The site on this DUF6966 domain-containing protein posed a problem of mixed chemistry. It consisted mostly of a glycine-rich loop region, with helices alongside, where a nanobody had to accommodate backbone polar groups, an aspartate and hydrophobic side chains all at once. Every structure and outcome here was computed, and no affinity was measured.

Target sequence: MESKPDQLLHVIEEAAALMRSVGEDHWAGWLEKDARWIRASDFYGVQHFYSAFGGMGSITDLVIHPLNKHRVAESEISAVNDRLQYLLGRGYELAQEVRREEAGG

Starting nanobody: QVQLVESGGGLVQAGGSLRLSCAASGITIKYLTMGWYRQAPGKERELVAGINTLYNRTYYADSVKGRFTISRDNAKNTVYLQMNSLKPEDTAVYYCAALFYGSREPDYWGQGTQVTVSS

The two are predicted to dock like this:
């Protein structure tokens, strides 16, 4: 059984790689920093990841599309966005769980 | 040519409801964030509500939470704002706006529709 922080790390790494593959460098860089912190057992990485979600224009609002300057073929737009939203959603849930465990003890 | 056309504004008594529509042409809203902004006389234009039209994810100003609902119909290329429990301070010109991801300001604006809430 893999720990929640390790599960979160793998999700973050996969999301960052997908983002890099389509030219989404801003959020990929954000996630790569989080991955480095979490790999080093620094809880700040979980908090920093969690802080990316929420308002308009946040990572929650990210849409991979050529209009948004991404390198993605027309035929791949739906699949890439579906996969990314799955990974980010899973990451958000894992981050909530890790944060609750840290706060509650 | 991109056009955003608002409709549904008017005069309503406090406590009443209105539904605004924003029909878009010349651009598909599916991959954009759409927003409703408002501007009262002598005040700056402010964000009221936003929606990521692909994921149906919504955002609201604190002043309208629980009273206003933004929604979209991608097949009709249209965004809506349901405004309930209206107050005199909601009186303003309401503008529909379209934002590409990463833009700090809306990329396109509608011409606006007047909403007036009488006490």
């Amino acid at each position: 059984m893999e720990s929640k922080p390790d599960q979160l790390l793998h999700v973050i790494e996969e999301a960052a790689a997908l983002m890099r593959s389509v030219g989404e460098d801003h959020w990929a860089g954000w996630l790569e920093k989080d991955a480095r912190w979490i790999r080093a057992s620094d809880f700040y990485g979980v908090q920093h990841f969690y802080s990316a979600f929420g308002g308009m224009g946040s990572i929650t609002d990210l849409v991979i599309h050529p209009l948004n300057k991404h390198r993605v073929a027309e035929s791949e737009i739906s699949a890439v966005n579906d996969r990314l939203q799955y990974l980010l959603g899973r990451g958000y849930e894992l981050a909530q769980e890790v944060r609750r465990e840290e706060a509650g003890g | 040519q991109v056009q955003l056309v608002e409709s549904g504004g008017g005069l309503v008594q406090a406590g009443g409801s209105l539904r605004l529509s924003c029909a878009a042409s010349g651009i598909t809203i599916k991959y954009l964030t759409m927003g409703w902004y408002r501007q009262a006389p002598g005040k700056e234009r402010e964000l009221v509500a936003g929606i990521n039209t692909l994921y149906n994810r919504t955002y609201y100003a604190d002043s309208v939470k629980g009273r206003f609902t933004i929604s979209r119909d991608n097949a009709k290329n249209t965004v809506y704002l349901q405004m309930n429990s209206l107050k005199p301070e909601d009186t303003a010109v309401y503008y529909c706006a379209a934002l590409f991801y990463g833009s700090r300001e809306p990329d396109y604006w509608g011409q606006g529709t007047q909403v007036t809430v009488s006490s």

Numbering runs sequentially along each chain rather than by an antibody scheme. The changed residues always belong to the binder, and the partners they touch to the target.

The first mutant changed Tyr59 to Asn in CDR2. The tyrosine lay against the target's Gly55, Met56 and Asp61 and hydrogen-bonded to that aspartate. Predicted affinity fell sharply, and the mutant could not be placed reliably. Asparagine probably lacked both the reach and the flat surface to cover this loop.

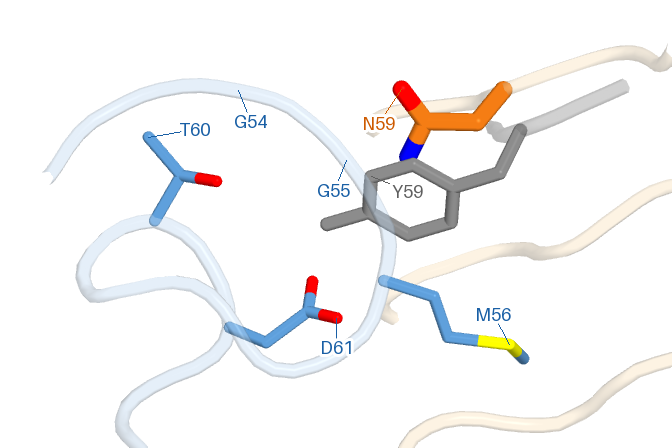
Tyr59 to Asn near target Met56 and Asp61, with the old side chain gray, the new one orange and the target blue. Dashes in these pictures mark polar contacts in a single prediction; the text counts only contacts that most of the models share.

Next came Tyr31 to Leu with Arg57 to His. Tyr31, in CDR1, touched Val63, His65 and Ile77, while Arg57, in CDR2, hydrogen-bonded to Gln85 and the Thr60 backbone. The pair was expected to weaken the complex. No dependable pose emerged, so either shortened side chain could have been responsible.

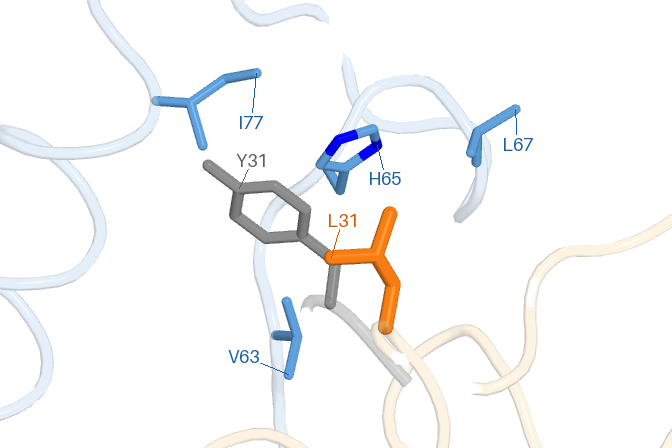
Tyr31 to Leu beside target Val63, His65 and Ile77.

Tyr59 to Arg was combined with Tyr101 to Ile, replacing the ring over Met56 and Asp61 and a CDR3 ring against Asn68. This mutant was predicted to underperform the starting design. Its placement was uncertain, and offering Asp61 a positive charge apparently did not make up for losing both rings.

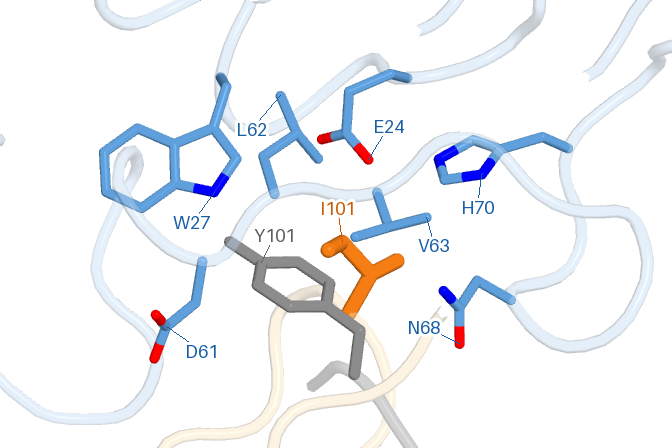
Tyr101 to Ile near target Trp27, Leu62 and Asn68.

Another mutant carried Thr33 to Leu, Tyr55 to Phe, Arg57 to Lys and Leu99 to Arg. Thr33 in CDR1 and Leu99 in CDR3 touched Met56. Hydrogen bonds ran from Thr33 to Asp61, Tyr55 to the Asn81 backbone, and Arg57 to Thr60 and Gln85. The computed outcome was an improvement, making this the best design so far. Leu33 rested on Met56 and Asp61, Phe55 on Val63 and Gln85, and the binder's Tyr101 reached Trp27, while Lys57 and Arg99 only grazed the target. Closer packing may have outweighed the lost hydrogen bonds, though no single change could be credited.

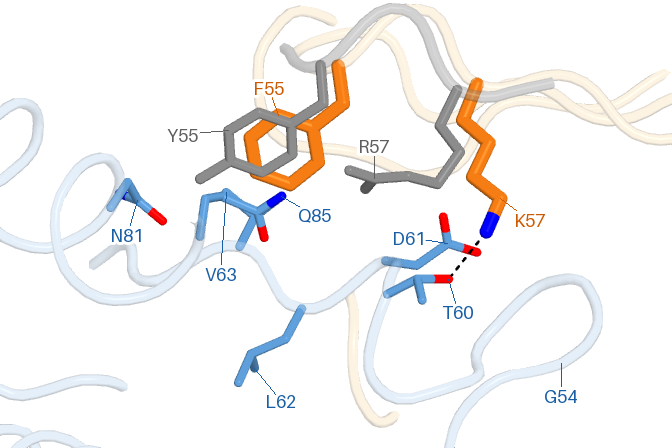
Tyr55 to Phe and Arg57 to Lys near target Thr60, Val63 and Gln85.

On that background, Phe55 to Tyr returned a hydroxyl to the CDR2 ring beside Val63 and Gln85. Predicted affinity improved, and the change was kept. Tyr55 hydrogen-bonded to Asn81 while staying against Gln85, and the binder's Lys57 settled onto Thr60. A ring with a polar tip seemed to suit these helical amides.

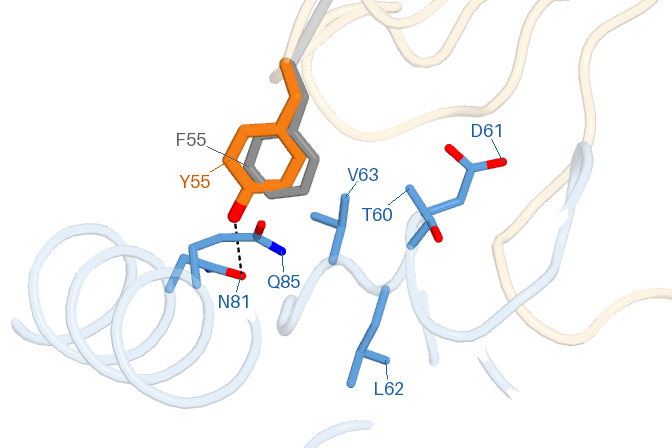
Phe55 to Tyr beside target Asn81 and Gln85.

Lys57 to Arg was then paired with Phe100 to Leu. The lysine touched Thr60, and the CDR3 phenylalanine touched Leu67. The pair was expected to strengthen the complex and became the best design so far. Arg57 hydrogen-bonded to the Thr60 backbone and formed a salt bridge with Asp61, while Leu100 merely brushed Leu67 and Asn68. The guanidinium's ability to serve both partners was a plausible explanation, although it was not tested alone.

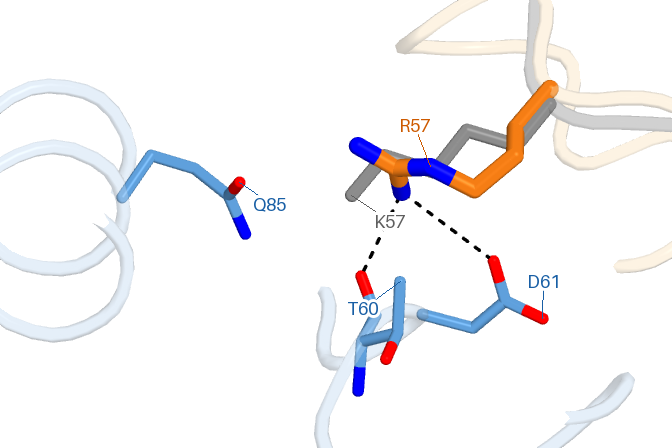
Lys57 to Arg beside target Thr60 and Asp61.

The next mutant combined Leu54 to Tyr, Tyr55 to Asn, Leu100 to Gly and Tyr101 to Gly. Leu54 touched Val63, Tyr55 touched Gln85, and Leu100 was peripheral. Tyr101 now nestled among the target's Trp27, Gly57, Asp61, Leu62 and Asn68, hydrogen-bonding to Trp27 and the Ser58 backbone. The mutant was predicted to fall far below the best design so far. Tyr54 gained hydrogen bonds to Asp82, but the glycines held only Asn68 through their backbones, Asn55 scarcely engaged, and Arg57 lost its salt bridge. Emptying the Tyr101 niche was probably part of the cost.

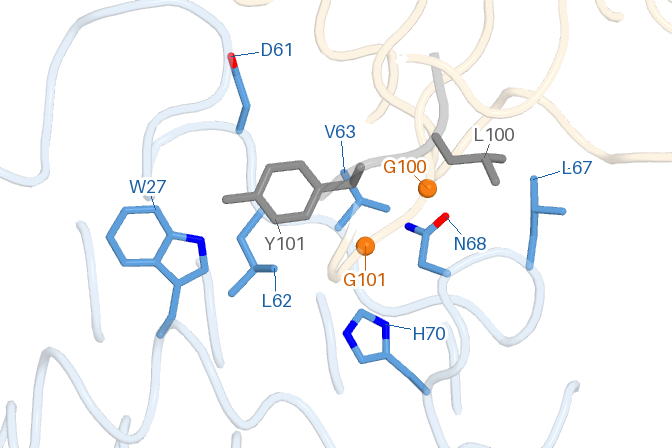
Tyr101 to Gly and Leu100 to Gly near target Trp27, Leu62 and Asn68.

Tyr59 to Glu exchanged the ring covering Gly55, Met56 and Asp61 for a carboxylate. The result for modelled binding was a loss. Glu59 touched Met56 and hydrogen-bonded to its backbone but gave up the other partners, and its charge presumably sat poorly near Asp61.

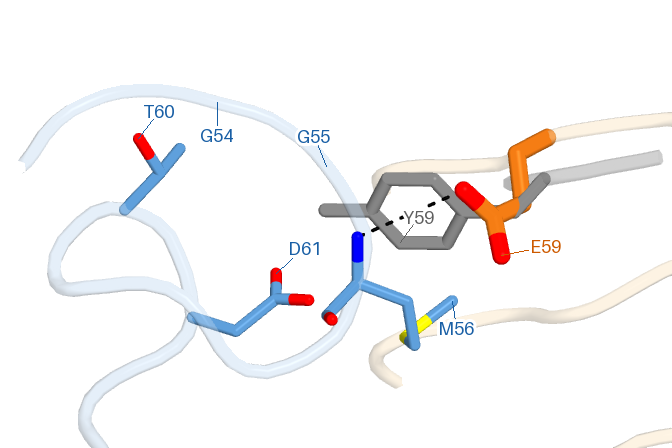
Tyr59 to Glu near target Gly55, Met56 and Asp61.

Leu33 to Val, Gly50 to Asn, Asn52 to Asp and Leu100 to Asp came together. Leu33 touched Asp61, and Asn52 in CDR2 hydrogen-bonded to that residue's side chain and backbone. Gly50 skimmed Met56, and Leu100 skimmed Leu67 and Asn68. Predicted affinity was severely compromised, with no reliable pose. Swapping a hydrogen-bond donor for an acid facing Asp61 was one likely contributor.

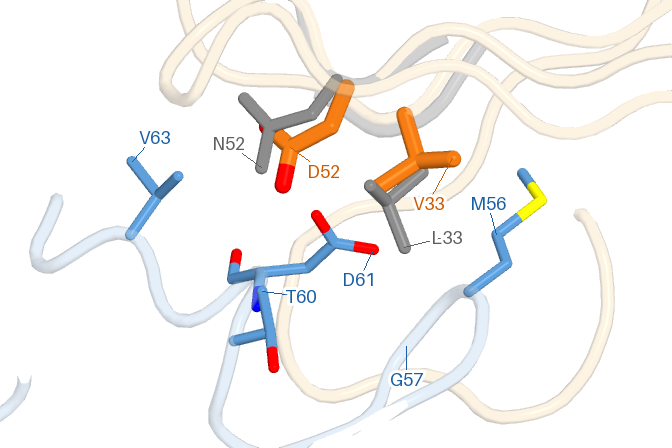
Asn52 to Asp and Leu33 to Val, overlaid on the earlier design's pose near target Met56 and Asp61.

Ile51 to Thr and Leu100 to His altered residues in only glancing contact, the first with Met56 and the second with Leu67 and Asn68. The complex was expected to be much weaker. Thr51 made no lasting contact, while His100 gained a hydrogen bond to the Leu67 backbone. The contacts did not explain the drop.

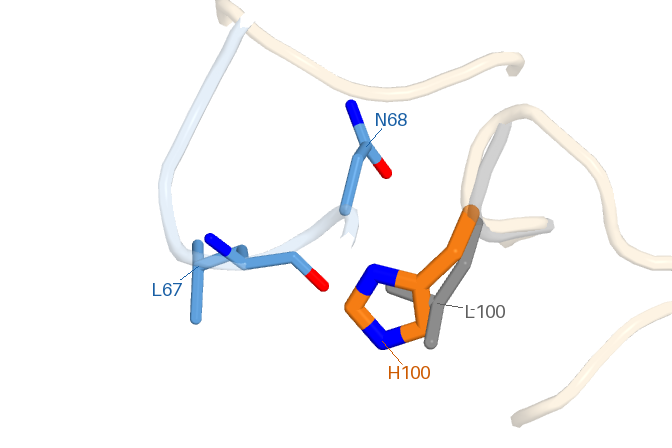
Leu100 to His beside target Leu67 and Asn68.

Leu33 to Val was then made alone, shortening the side chain against Asp61. It stood far below the best design so far in predicted binding. Val33 touched Met56 instead, suggesting that a short, beta-branched residue could not fill the space as leucine had.

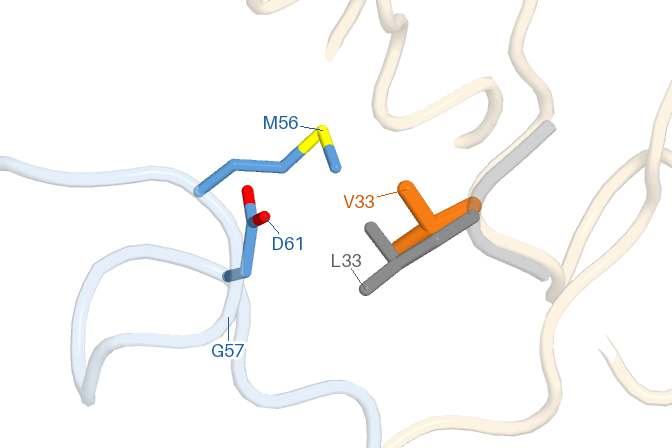
Leu33 to Val near target Met56, Gly57 and Asp61.

Leu33 to Tyr put a larger residue at the same Asp61 contact. The computed outcome was a heavy loss. Tyr33 touched both Met56 and Asp61, so lost contact was not the explanation, and the position more likely depended on a particular size and shape.

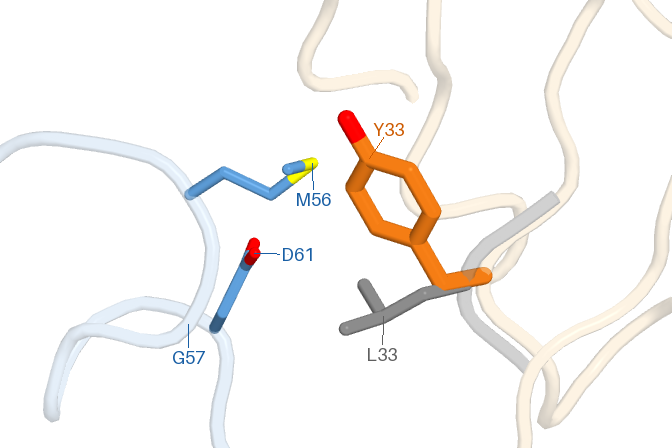
Leu33 to Tyr near target Met56, Gly57 and Asp61.

Leu33 to Ile was joined by Leu54 to Ala, Arg99 to Ile and Leu100 to Phe. The first two residues touched Asp61 and Val63 respectively, while Arg99 skirted the target's Met56 and Gly57, and Leu100 skirted Leu67 and Asn68. Predicted affinity dropped steeply. Ile33 reached Met56 and Asp61, Ala54 still met Val63, and the CDR3 pair stayed marginal. Altered branching or reduced bulk may have mattered, but the contacts showed no clear cause.

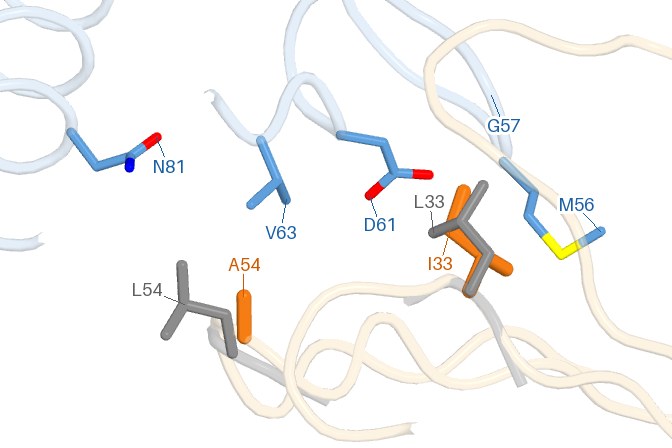
Leu33 to Ile and Leu54 to Ala near target Met56, Asp61 and Val63.

Leu33 to Thr, Arg57 to Tyr, Arg99 to Gln and Leu100 to Arg replaced two partners of Asp61 and the two marginal CDR3 residues. The set was expected to weaken the complex greatly. Thr33 touched only Met56, Tyr57 lay against Thr60 and hydrogen-bonded to Gln85, and positions 99 and 100 remained peripheral. The loosened hold on Asp61, including the lost salt bridge, was a reasonable suspect.

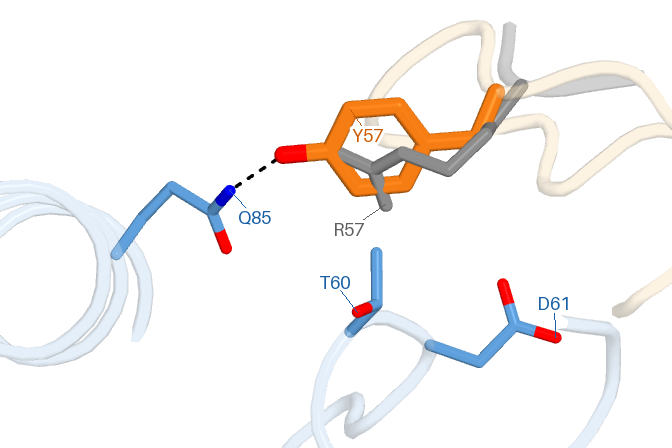
Arg57 to Tyr near target Thr60, Asp61 and Gln85.

Another mutant carried Tyr31 to Arg, Tyr59 to Phe, Leu100 to Ser and Tyr101 to Phe. Tyr31 rested on Val63 and His65, Tyr59 hydrogen-bonded to Asp61, Leu100 brushed Leu67, and Tyr101 hydrogen-bonded to Trp27 and Ser58. Its predicted binding trailed the best design so far badly, and its pose was unresolved. The missing hydroxyls may have contributed, but could not be separated from the other changes.

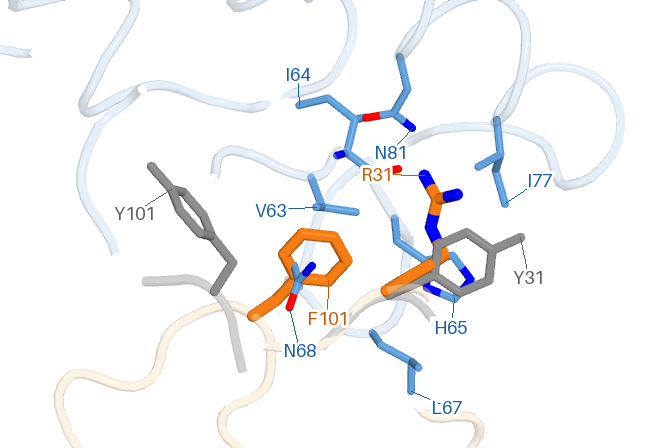
Tyr101 to Phe and Tyr31 to Arg, overlaid on the earlier design's pose near target Val63, His65 and Asn68.

Thr28 to Arg and Leu32 to Trp enlarged two CDR1 residues, of which the first grazed Leu67 and the second had no consistent partner. Modelled binding suffered a large loss. Trp32 reached Leu67 and Arg28 found no stable contact, while the binder's Tyr101 lost its Ser58 hydrogen bond and its packing against Asn68. The added bulk may have disturbed CDR3.

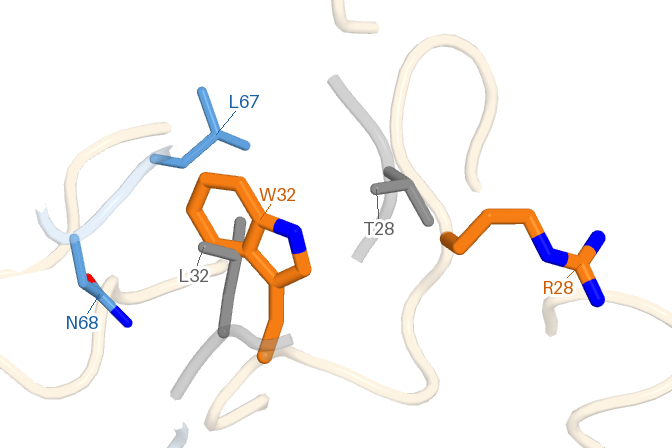
Leu32 to Trp and Thr28 to Arg near target Leu67 and Asn68.

Tyr55 to Asn, on its own, replaced the ring against Gln85. Predicted affinity was greatly reduced. Asn55 hydrogen-bonded to Gln85 and the Thr60 backbone, but the binder's Arg57 lost its salt bridge and Asn52 its packing against Asp61. The ring may have helped to position its CDR2 neighbours.

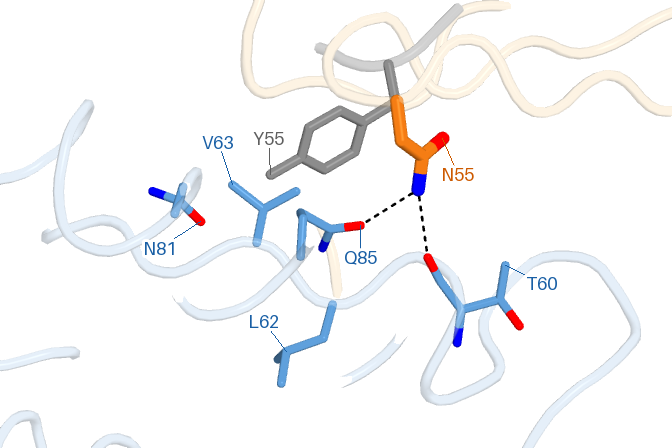
Tyr55 to Asn near target Thr60, Asn81 and Gln85.

Tyr55 to Met with Tyr59 to Phe altered the contacts with Gln85 and with Gly55, Met56 and Asp61. The complex was expected to be far weaker. Met55 still touched Gln85, but Phe59 retained only Met56. The lost hydrogen bond to Asp61 and the missing ring at position 55 could each have contributed.

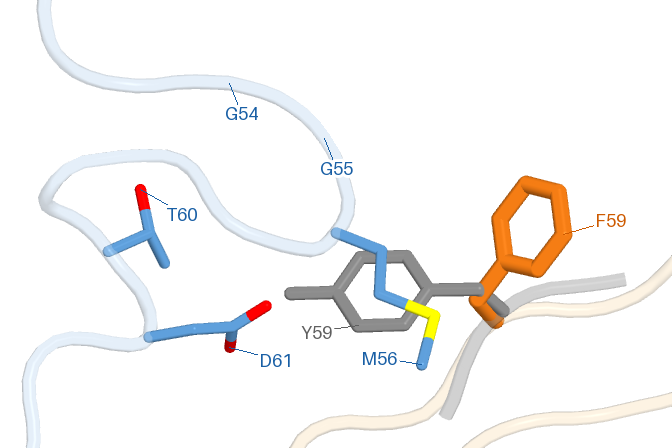
Tyr59 to Phe near target Gly55, Met56 and Asp61.

The best design overall was the mutant made with Lys57 to Arg and Phe100 to Leu. Since positions 55 and 57 had reverted, it differed from the start only by Thr33 to Leu, Leu99 to Arg and Phe100 to Leu. It was predicted to bind far better than the start, with moderate confidence in the modelled interface.

Final nanobody: QVQLVESGGGLVQAGGSLRLSCAASGITIKYLLMGWYRQAPGKERELVAGINTLYNRTYYADSVKGRFTISRDNAKNTVYLQMNSLKPEDTAVYYCAARLYGSREPDYWGQGTQVTVSS

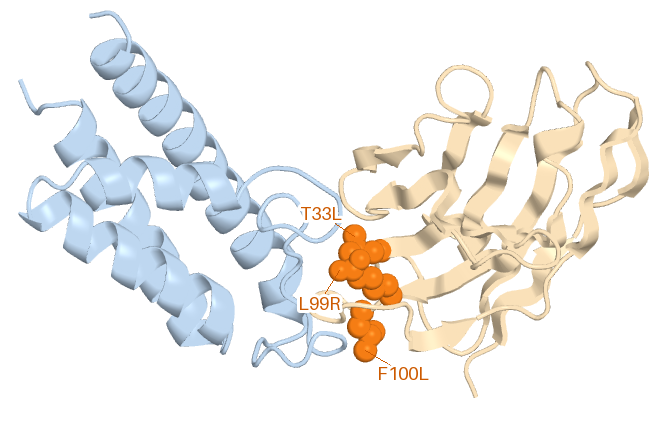
The final complex, with the target pale blue, the binder pale orange and the side chains differing from the start as orange spheres.

The predictions favored a binder organized around the target's Asp61, with Asn52 and Tyr59 supplying hydrogen bonds, Arg57 a salt bridge and Leu33 a close-fitting hydrophobic surface. Around these they favored tyrosines at 55 against Gln85, at 31 against Val63 and His65, and at 101 between Trp27 and Asn68, with Leu54 beside Val63. Single changes supported the choices at 33, 55 and 59, whereas the rest depended on combined changes and modelled contacts, and Arg99 and Leu100 had no clear role. The predictions argued against acids near Asp61, shorter or bulkier replacements for Leu33, crowding CDR1, and trading a well-seated tyrosine for a small polar residue, even one that made new hydrogen bonds.